The binding site on this target, a TusA-related sulfurtransferase from Clostridiaceae, poses a problem of mixed chemistry. Its largely helical surface sets hydrophobic side chains among polar amides and positive charges, so a binder must cover the former without stranding the latter. The binder is a 122-residue nanobody. All structures and outcomes described here come from computation, and none has been measured in the laboratory.

Target sequence: MAKIDVRGMSCPQPILMTKNAIKSSPKNIEVLVDDNTARNNVSRFLQNQGYKLTVKNMDEESLIYGEK

Starting design: QVQLVESGGGLVQAGGSLRLSCAASGSISDFDSIGWYRQAPGKQRELVAVIIGGGQIFYADSVEGRSTISSDNAKNTVYLQLSSLKPEDTAVYYCNAAVDGADSPWYYQHYWGQGTQVTVSS

Here is the predicted structure of the unmutated complex.
Amino acid sequence: MAKIDVRGMSCPQPILMTKNAIKSSPKNIEVLVDDNTARNNVSRFLQNQGYKLTVKNMDEESLIYGEK
Amino acid sequence: QVQLVESGGGLVQAGGSLRLSCAASGSISDFDSIGWYRQAPGKQRELVAVIIGGGQIFYADSVEGRSTISSDNAKNTVYLQLSSLKPEDTAVYYCNAAVDGADSPWYYQHYWGQGTQVTVSS
Repeated sequence: MAKIDVRGMSCPQPILMTKNAIKSSPKNIEVLVDDNTARNNVSRFLQNQGYKLTVKNMDEESLIYGEK
Repeated sequence: QVQLVESGGGLVQAGGSLRLSCAASGSISDFDSIGWYRQAPGKQRELVAVIIGGGQIFYADSVEGRSTISSDNAKNTVYLQLSSLKPEDTAVYYCNAAVDGADSPWYYQHYWGQGTQVTVSS
């Protein structure tokens, strides 16, 4: 499982780091984000890459879990 | 070493359109991202539009619906079409490319152009 933390980063860095993390085509990935823009963009990117997503929203953060 | 050269900036009336070009010295299909950023006087540089490797496109909210990013891989050129321009779009527009520089997910080598000025008069 790949896990990354992209809190505090602005577009496109969360997407680029997620892209790097999935180079090996892992079955599972988790991405921790801290704003709505990053959540939406990373989610759109992972869906485009074939992942089915589950998103857990917390107070100031979201955890995006993807599997394929 | 990647070199990026912007062109197409200028003075335009509000409501007008411009097309910016970014010519790259290498194959743009090899980049992890290529896109456009802008910096207005006294503000931080912000994303306008970016193409991620594989072709997926992301726009900043402030220009969504008023901008189109595209590429011509044979010419190693990326374009930004701006329409319905507003005075708040006045800025220096920069082309940026990112290339994976290591095995670390936090390292990308970034290349920037010199910028092209867009000025939108009211």

Numbering is sequential along each chain and follows no antibody scheme. Each variant is compared with the reference, the best design up to that point.

In the starting design, CDR1 residue S33 lies against target L16, and D32 forms a salt bridge with target K19. CDR2 covers target I15, K19, N41, R44, F45 and N48, while CDR3 reaches target L16, M17, N20 and K23. Framework residues Y37 and L47 rest on target P12 and C11.

## Variant 1

Mutating S to G at position 33 and G to R at position 53 gives a far poorer predicted binder, with no reliable pose. In the reference, S33 contacts target L16 and G53, in CDR2, grazes target K19. Glycine gives up the serine side chain, and arginine may bring positive charge too near the lysine, but the effects cannot be separated.

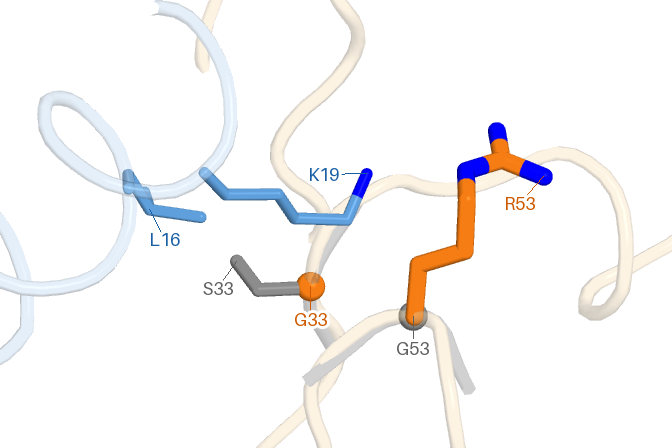
G to R at position 53 and S to G at position 33 are overlaid on the reference pose near target L16 and K19, with old side chains gray, new ones orange and target residues blue. The close-ups each come from a single predicted structure, whose polar contacts are dashed; only those that persist from model to model count as bonds in the text.

## Variant 2

With S to N at position 33 and P to Q at position 105, the modelled interaction gets much weaker and the pose is uncertain. Asparagine puts a larger polar group beside target L16. P105 only brushes target N20, but its ring may help shape CDR3.

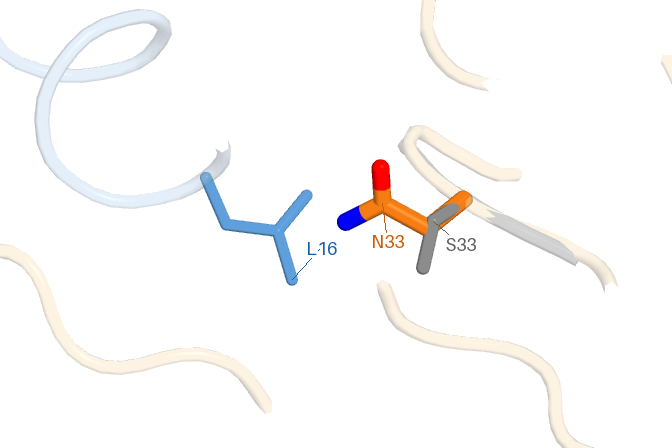
S to N at position 33 is overlaid on the reference pose beside target L16.

## Variant 3

This variant carries I to P at position 52, I to L at 57, D to S at 103 and Y to F at 108. It ranks far worse and has no dependable pose. Reference I52 sits against target I15, K19 and F45, so proline could disturb both this packing and the CDR2 backbone. Also at stake are hydrogen bonds from the I57 backbone to target R44 and from Y108 to the target L16 backbone. D103 has no steady contact.

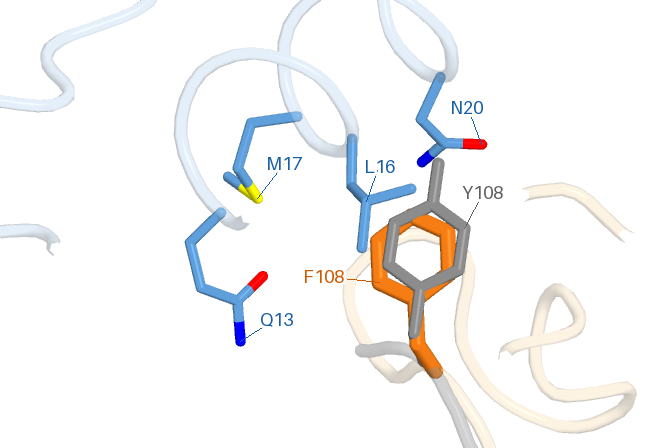
Y to F at position 108 is shown with target Q13, L16, M17 and N20.

## Variant 4

G to L at position 53, A to V at 98, A to D at 102 and Y to A at 108 together bring a large predicted loss. No trustworthy pose emerges. Alanine removes the ring that lies on target L16 and N20, a plausible cost. The other original residues touch the target lightly or not consistently.

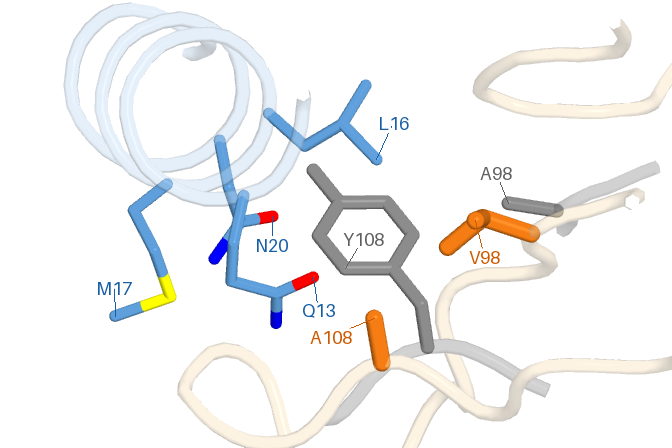
Y to A at position 108 and A to V at position 98 appear with target Q13, L16, M17 and N20.

## Variant 5

The mutations are Q to M at position 56, D to T at 100, W to N at 106 and Y to S at 107. The result is a better predicted binder, which becomes the reference.

Q56 contacts target N48 and hydrogen-bonds to the target R44 backbone. M56 instead packs against R44, F45 and N48, and its flexible, nonpolar chain plausibly suits the phenylalanine ring and the arginine's aliphatic stem. In CDR3, T100 replaces the salt bridge to target K23 with a hydrogen bond. N106 only grazes target M17, where tryptophan packed, and N20. Neither residue at 107 makes steady contact. The gain belongs to the set as a whole.

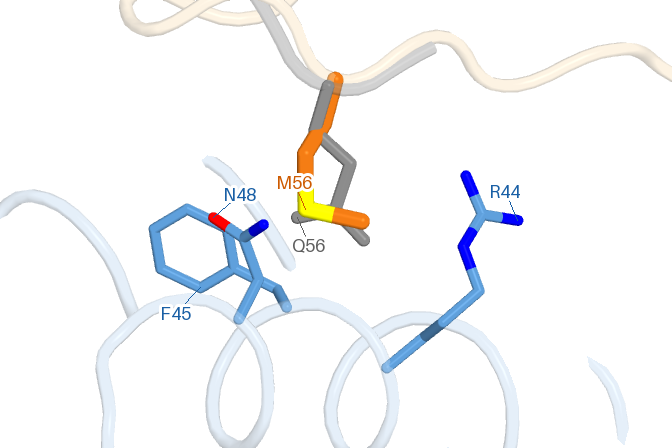
Q to M at position 56 is shown against target R44, F45 and N48.

## Variant 6

After D to T at position 32 and G to E at position 53, the design ranks worse. The salt bridge to target K19 moves from D32 to E53, and T32 settles on target L16. Y108 gains contact with target Q13 but leaves N20, and T100 loses its bond to target K23. The relocated charge pair apparently does not make up for the other changes.

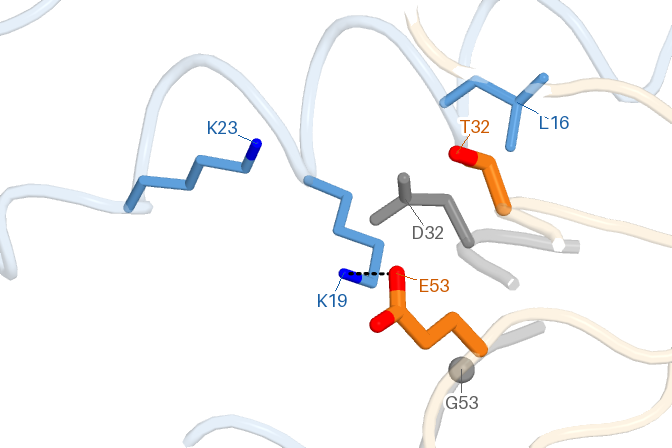
D to T at position 32 and G to E at position 53 appear with target L16, K19 and K23.

## Variant 7

Combining M to W at position 56, I to Y at 57, F to M at 58 and N to Y at 106 makes the modelled interaction much weaker, leaving the pose unresolved. Reference F58 packs against target I15, N41 and R44. Losing that ring while adding bulk at the two preceding positions may spoil the fit of CDR2.

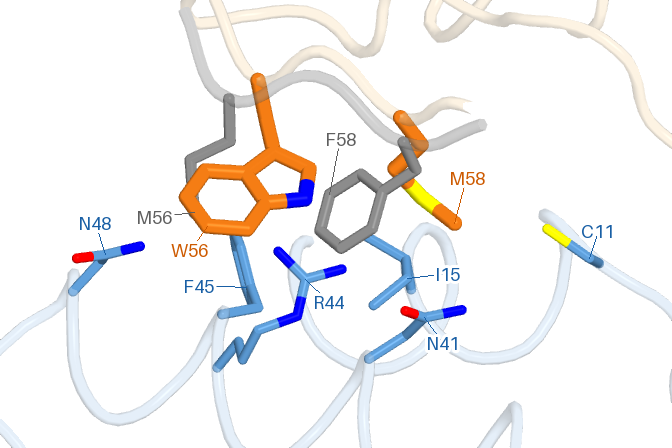
F to M at position 58 and M to W at position 56 appear with target I15, N41, R44, F45 and N48.

## Variant 8

S to F at position 33 with F to V at position 58 produces a large predicted loss and no credible pose. S33 now only skims target L16, but there may be no room for a ring there. Valine is probably too short to span target I15, N41 and R44.

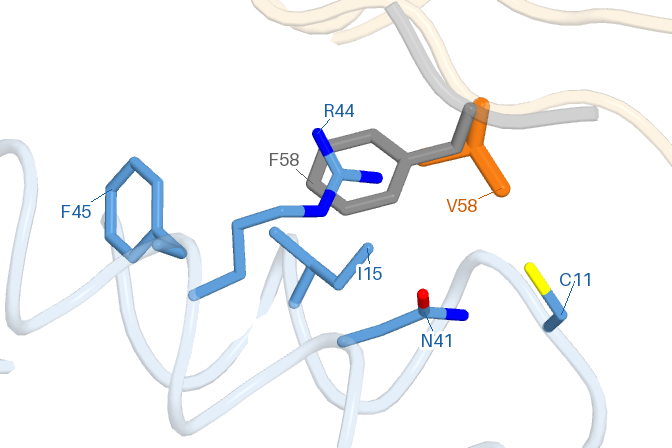
F to V at position 58 is shown with target C11, I15, N41, R44 and F45.

## Variant 9

Here the mutations are S to R at position 33, G to A at 53, I to K at 57 and F to Q at 58. The variant ranks far worse, without a settled pose. It adds positive charge facing a site that already bears K19 and R44, and it offers target I15 an amide in place of a ring. Either could contribute.

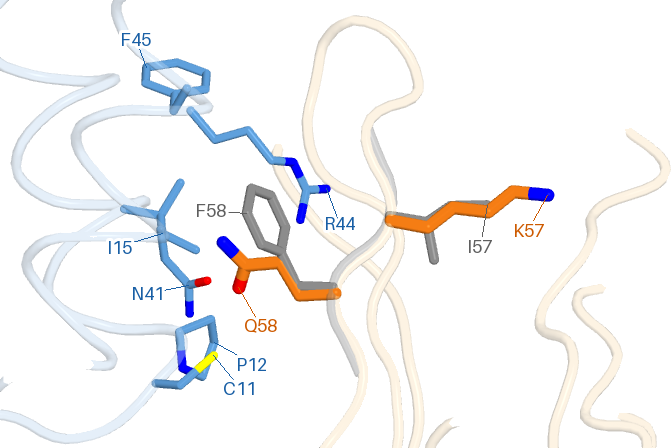
F to Q at position 58 and I to K at position 57 are overlaid on the reference pose near target I15, N41 and R44.

## Variant 10

Changing S to D at position 33 and I to F at position 52 yields a much poorer predicted binder that cannot be placed reliably. Aspartate puts charge beside hydrophobic target L16. Phenylalanine may be too large for the space that I52 fills against target I15 and K19.

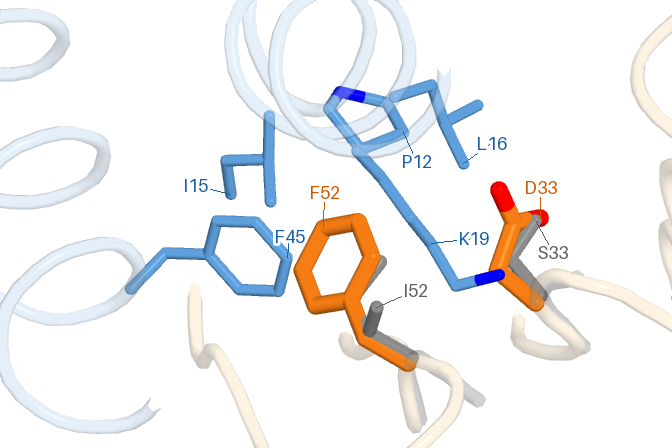
I to F at position 52 and S to D at position 33 are overlaid on the reference pose near target I15, L16 and K19.

## Variant 11

With I to L at position 52, G to F at 53, I to L at 57 and Y to D at 108, the predicted loss is large and the pose is in doubt. The leucines alter branching rather than size. The more drastic changes are a ring beside target K19 and a carboxylate where tyrosine covers target L16.

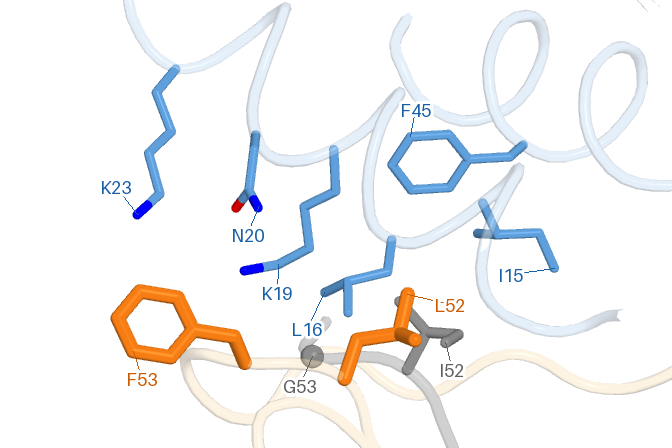
I to L at position 52 and G to F at position 53 appear with target I15, L16, K19 and F45.

## Variant 12

M to V at position 56 and Y to L at position 108 leave the design ranking far worse, with no convincing pose. Both new residues are hydrophobic, so shape may be the issue. Valine lacks methionine's reach toward target R44, F45 and N48, and leucine lacks a flat ring to lay on target L16.

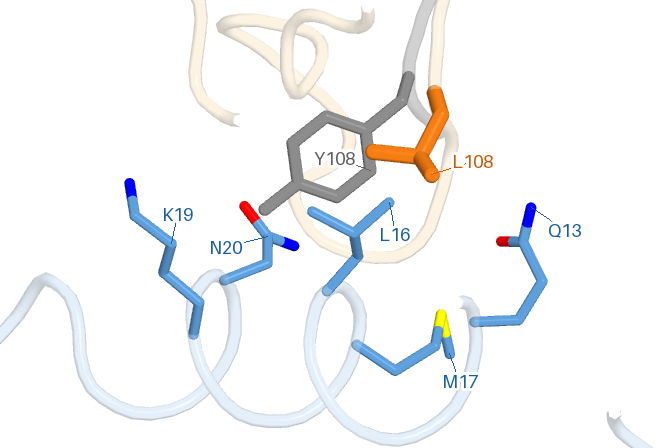
Y to L at position 108 is overlaid on the reference pose near target Q13, L16, M17 and N20.

## Variant 13

When I to G at position 57 is paired with A to I at position 98, the modelled interaction gets stronger, and both mutations enter the reference. G57 keeps the hydrogen bond to target R44, which comes from the backbone and needs no side chain. I98 packs on target L16, which alanine only grazes, and I52 also gains contact with that leucine.

The T100 bond to target K23 disappears, as do Y108's bond to the target L16 backbone and its contact with N20. Fuller burial of L16 may outweigh these losses, although glycine could also help by relaxing CDR2.

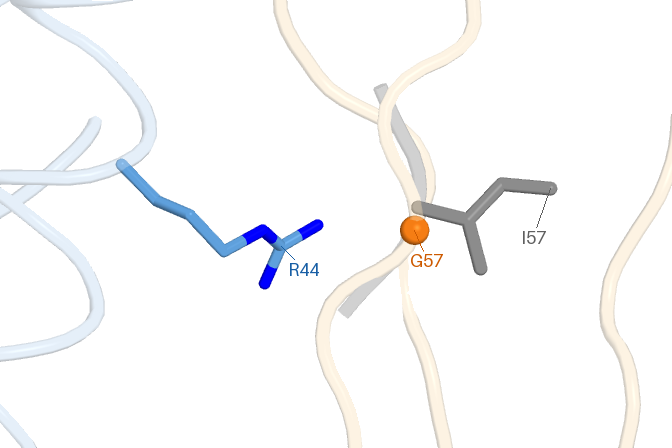
I to G at position 57 is shown beside target R44.

## Variant 14

I to V at position 52, M to R at 56, G to T at 57 and F to P at 58 make a far poorer predicted binder with no secure pose. Valine offers less surface to target I15 and L16, and arginine brings like charge toward target R44. Proline removes the F58 ring and constrains the backbone next to position 57's hydrogen bond.

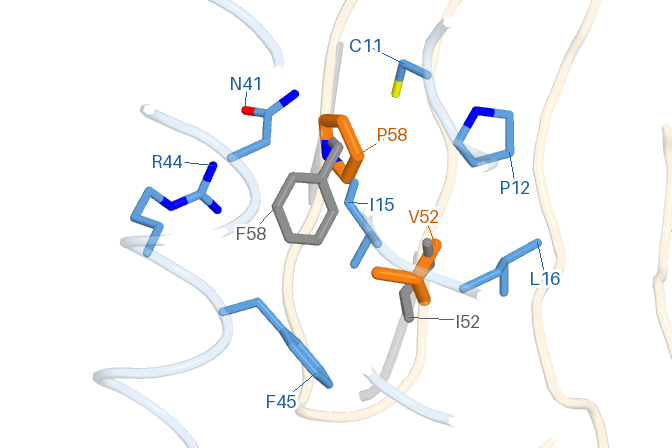
F to P at position 58 and I to V at position 52 are overlaid on the reference pose near target I15, L16, N41 and R44.

## Variant 15

G to A at position 101 and Y to F at position 108 deliver a predicted gain, and both are carried forward. Y108 packs only on target L16, whereas F108 covers Q13, L16 and M17. With the tyrosine's hydrogen bond already gone, dropping the hydroxyl may let the ring sit closer. Position 101 has no steady contact before or after, though alanine could stiffen the loop, and T100 gains packing on target N20.

F108 also appears in variant 3, where its companion mutations or the hydrogen bond then present could explain the opposite outcome.

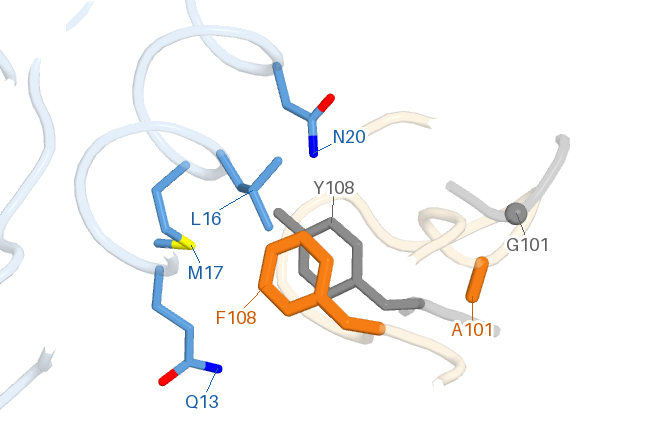
Y to F at position 108 and G to A at position 101 appear with target Q13, L16, M17 and N20.

## Variant 16

The variant with I to W at position 98 and N to Y at position 106 ranks worse. W98 extends beyond target L16 to P12 and Q13, and Y106 packs on target M17, which asparagine only brushes. CDR1 gains contact with target P12 and L16, while T100 loses its packing on N20. The contacts do not readily explain the drop.

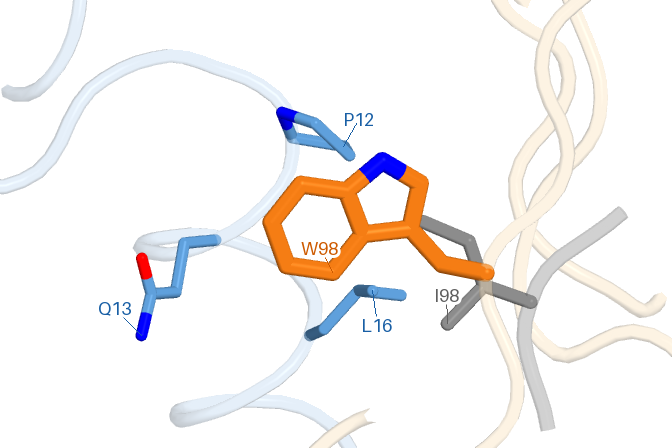
I to W at position 98 is shown with target P12, Q13 and L16.

## Variant 17

For M to D at position 56 and P to Y at position 105, the modelled interaction gets much weaker. D56 hydrogen-bonds to target N48 but gives up methionine's packing on R44, F45 and N48. Y105 contacts target M17 and N20 but lacks the backbone hydrogen bond that P105 now makes to N20. I98 gains target P12, and T100 loses its packing on N20. Both the uncovered F45 and the looser hold on N20 are plausible causes.

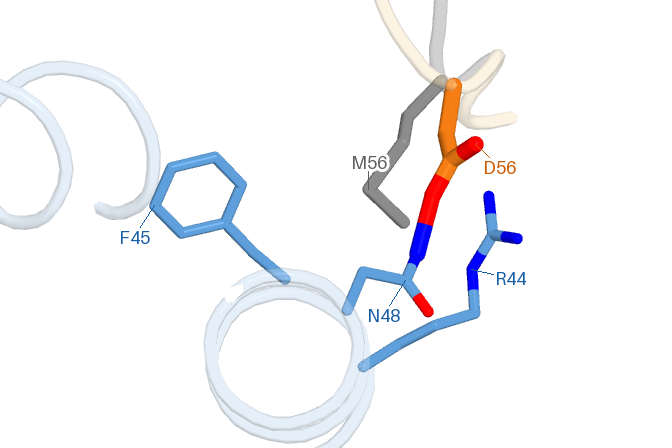
M to D at position 56 is shown with target R44, F45 and N48.

## Variant 18

F to Y at position 58, P to S at 105, N to V at 106 and F to Y at 108 cause a large predicted loss, with no well-defined pose. Hydroxyls are added to the rings that cover target I15 and L16, and the proline at target N20 is removed. Earlier references accommodate Y108, so it is unlikely to explain this alone.

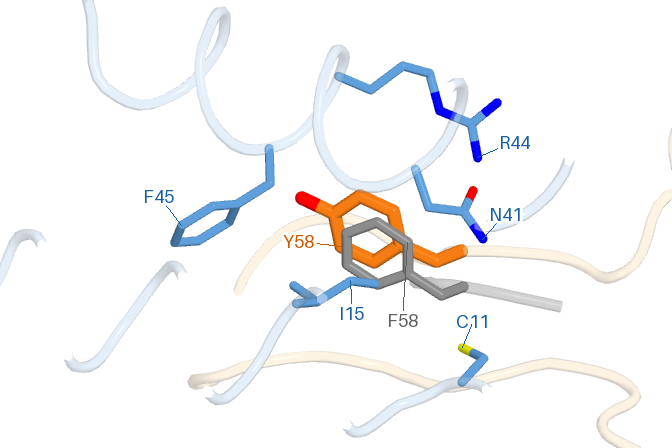
F to Y at position 58 appears with target C11, I15, N41, R44 and F45.

## Variant 19

S to I at position 33, M to H at 56, F to E at 58 and T to I at 100 give a design that ranks far worse and has no reliable pose. Polar groups replace the nonpolar side chains on target F45 and I15, and isoleucine cannot make T100's side-chain hydrogen bond to target N20. Position 33 also gains bulk beside target L16.

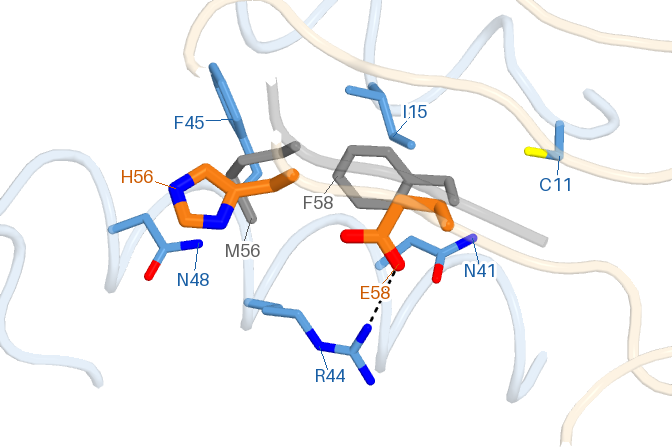
F to E at position 58 and M to H at position 56 appear with target I15, N41, R44, F45 and N48.

## What the predictions favor

The best design overall is variant 15, which also carries the mutations of variants 5 and 13. It ranks far better than the starting design, and its interface is predicted with confidence.

Final design: QVQLVESGGGLVQAGGSLRLSCAASGSISDFDSIGWYRQAPGKQRELVAVIIGGGMGFYADSVEGRSTISSDNAKNTVYLQLSSLKPEDTAVYYCNAIVTAADSPNSFQHYWGQGTQVTVSS

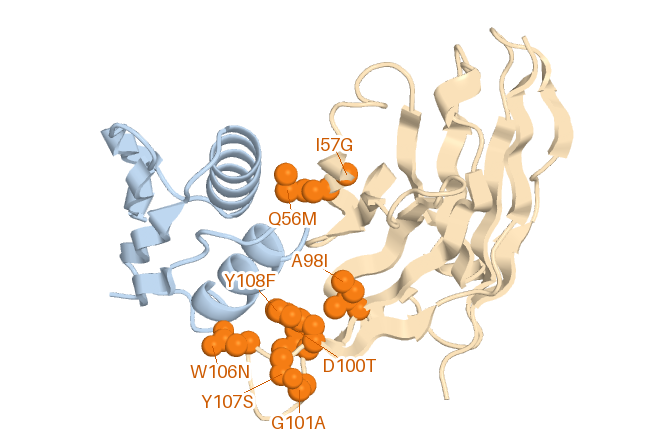
The final complex shows the target in pale blue, the binder in pale orange and the side chains that differ from the start as orange spheres.

Because mutations always come in groups, preferences at individual positions remain inferences. The predictions favor well-fitted nonpolar cover for target I15, L16, M17 and F45. In CDR2, this means isoleucine at 52, a long, flexible methionine at 56 and phenylalanine at 58, with glycine at 57 bonding to target R44 through its backbone. In CDR3, it means a mid-sized aliphatic residue at 98 and phenylalanine at 108, both on target L16. Framework L47 covers target C11.

Polar partners complete the modelled interface: binder D32 pairs with target K19, while T100 and the P105 backbone hydrogen-bond to target N20. The starting salt bridge to target K23 appears dispensable.

The predictions argue against replacing the binder's S33, I52, G53, F58 or P105, since every variant that does so ranks worse. They also disfavor charge at 56, loss of the ring at 108, and large aromatic residues added at 98 and 106 merely to increase contact.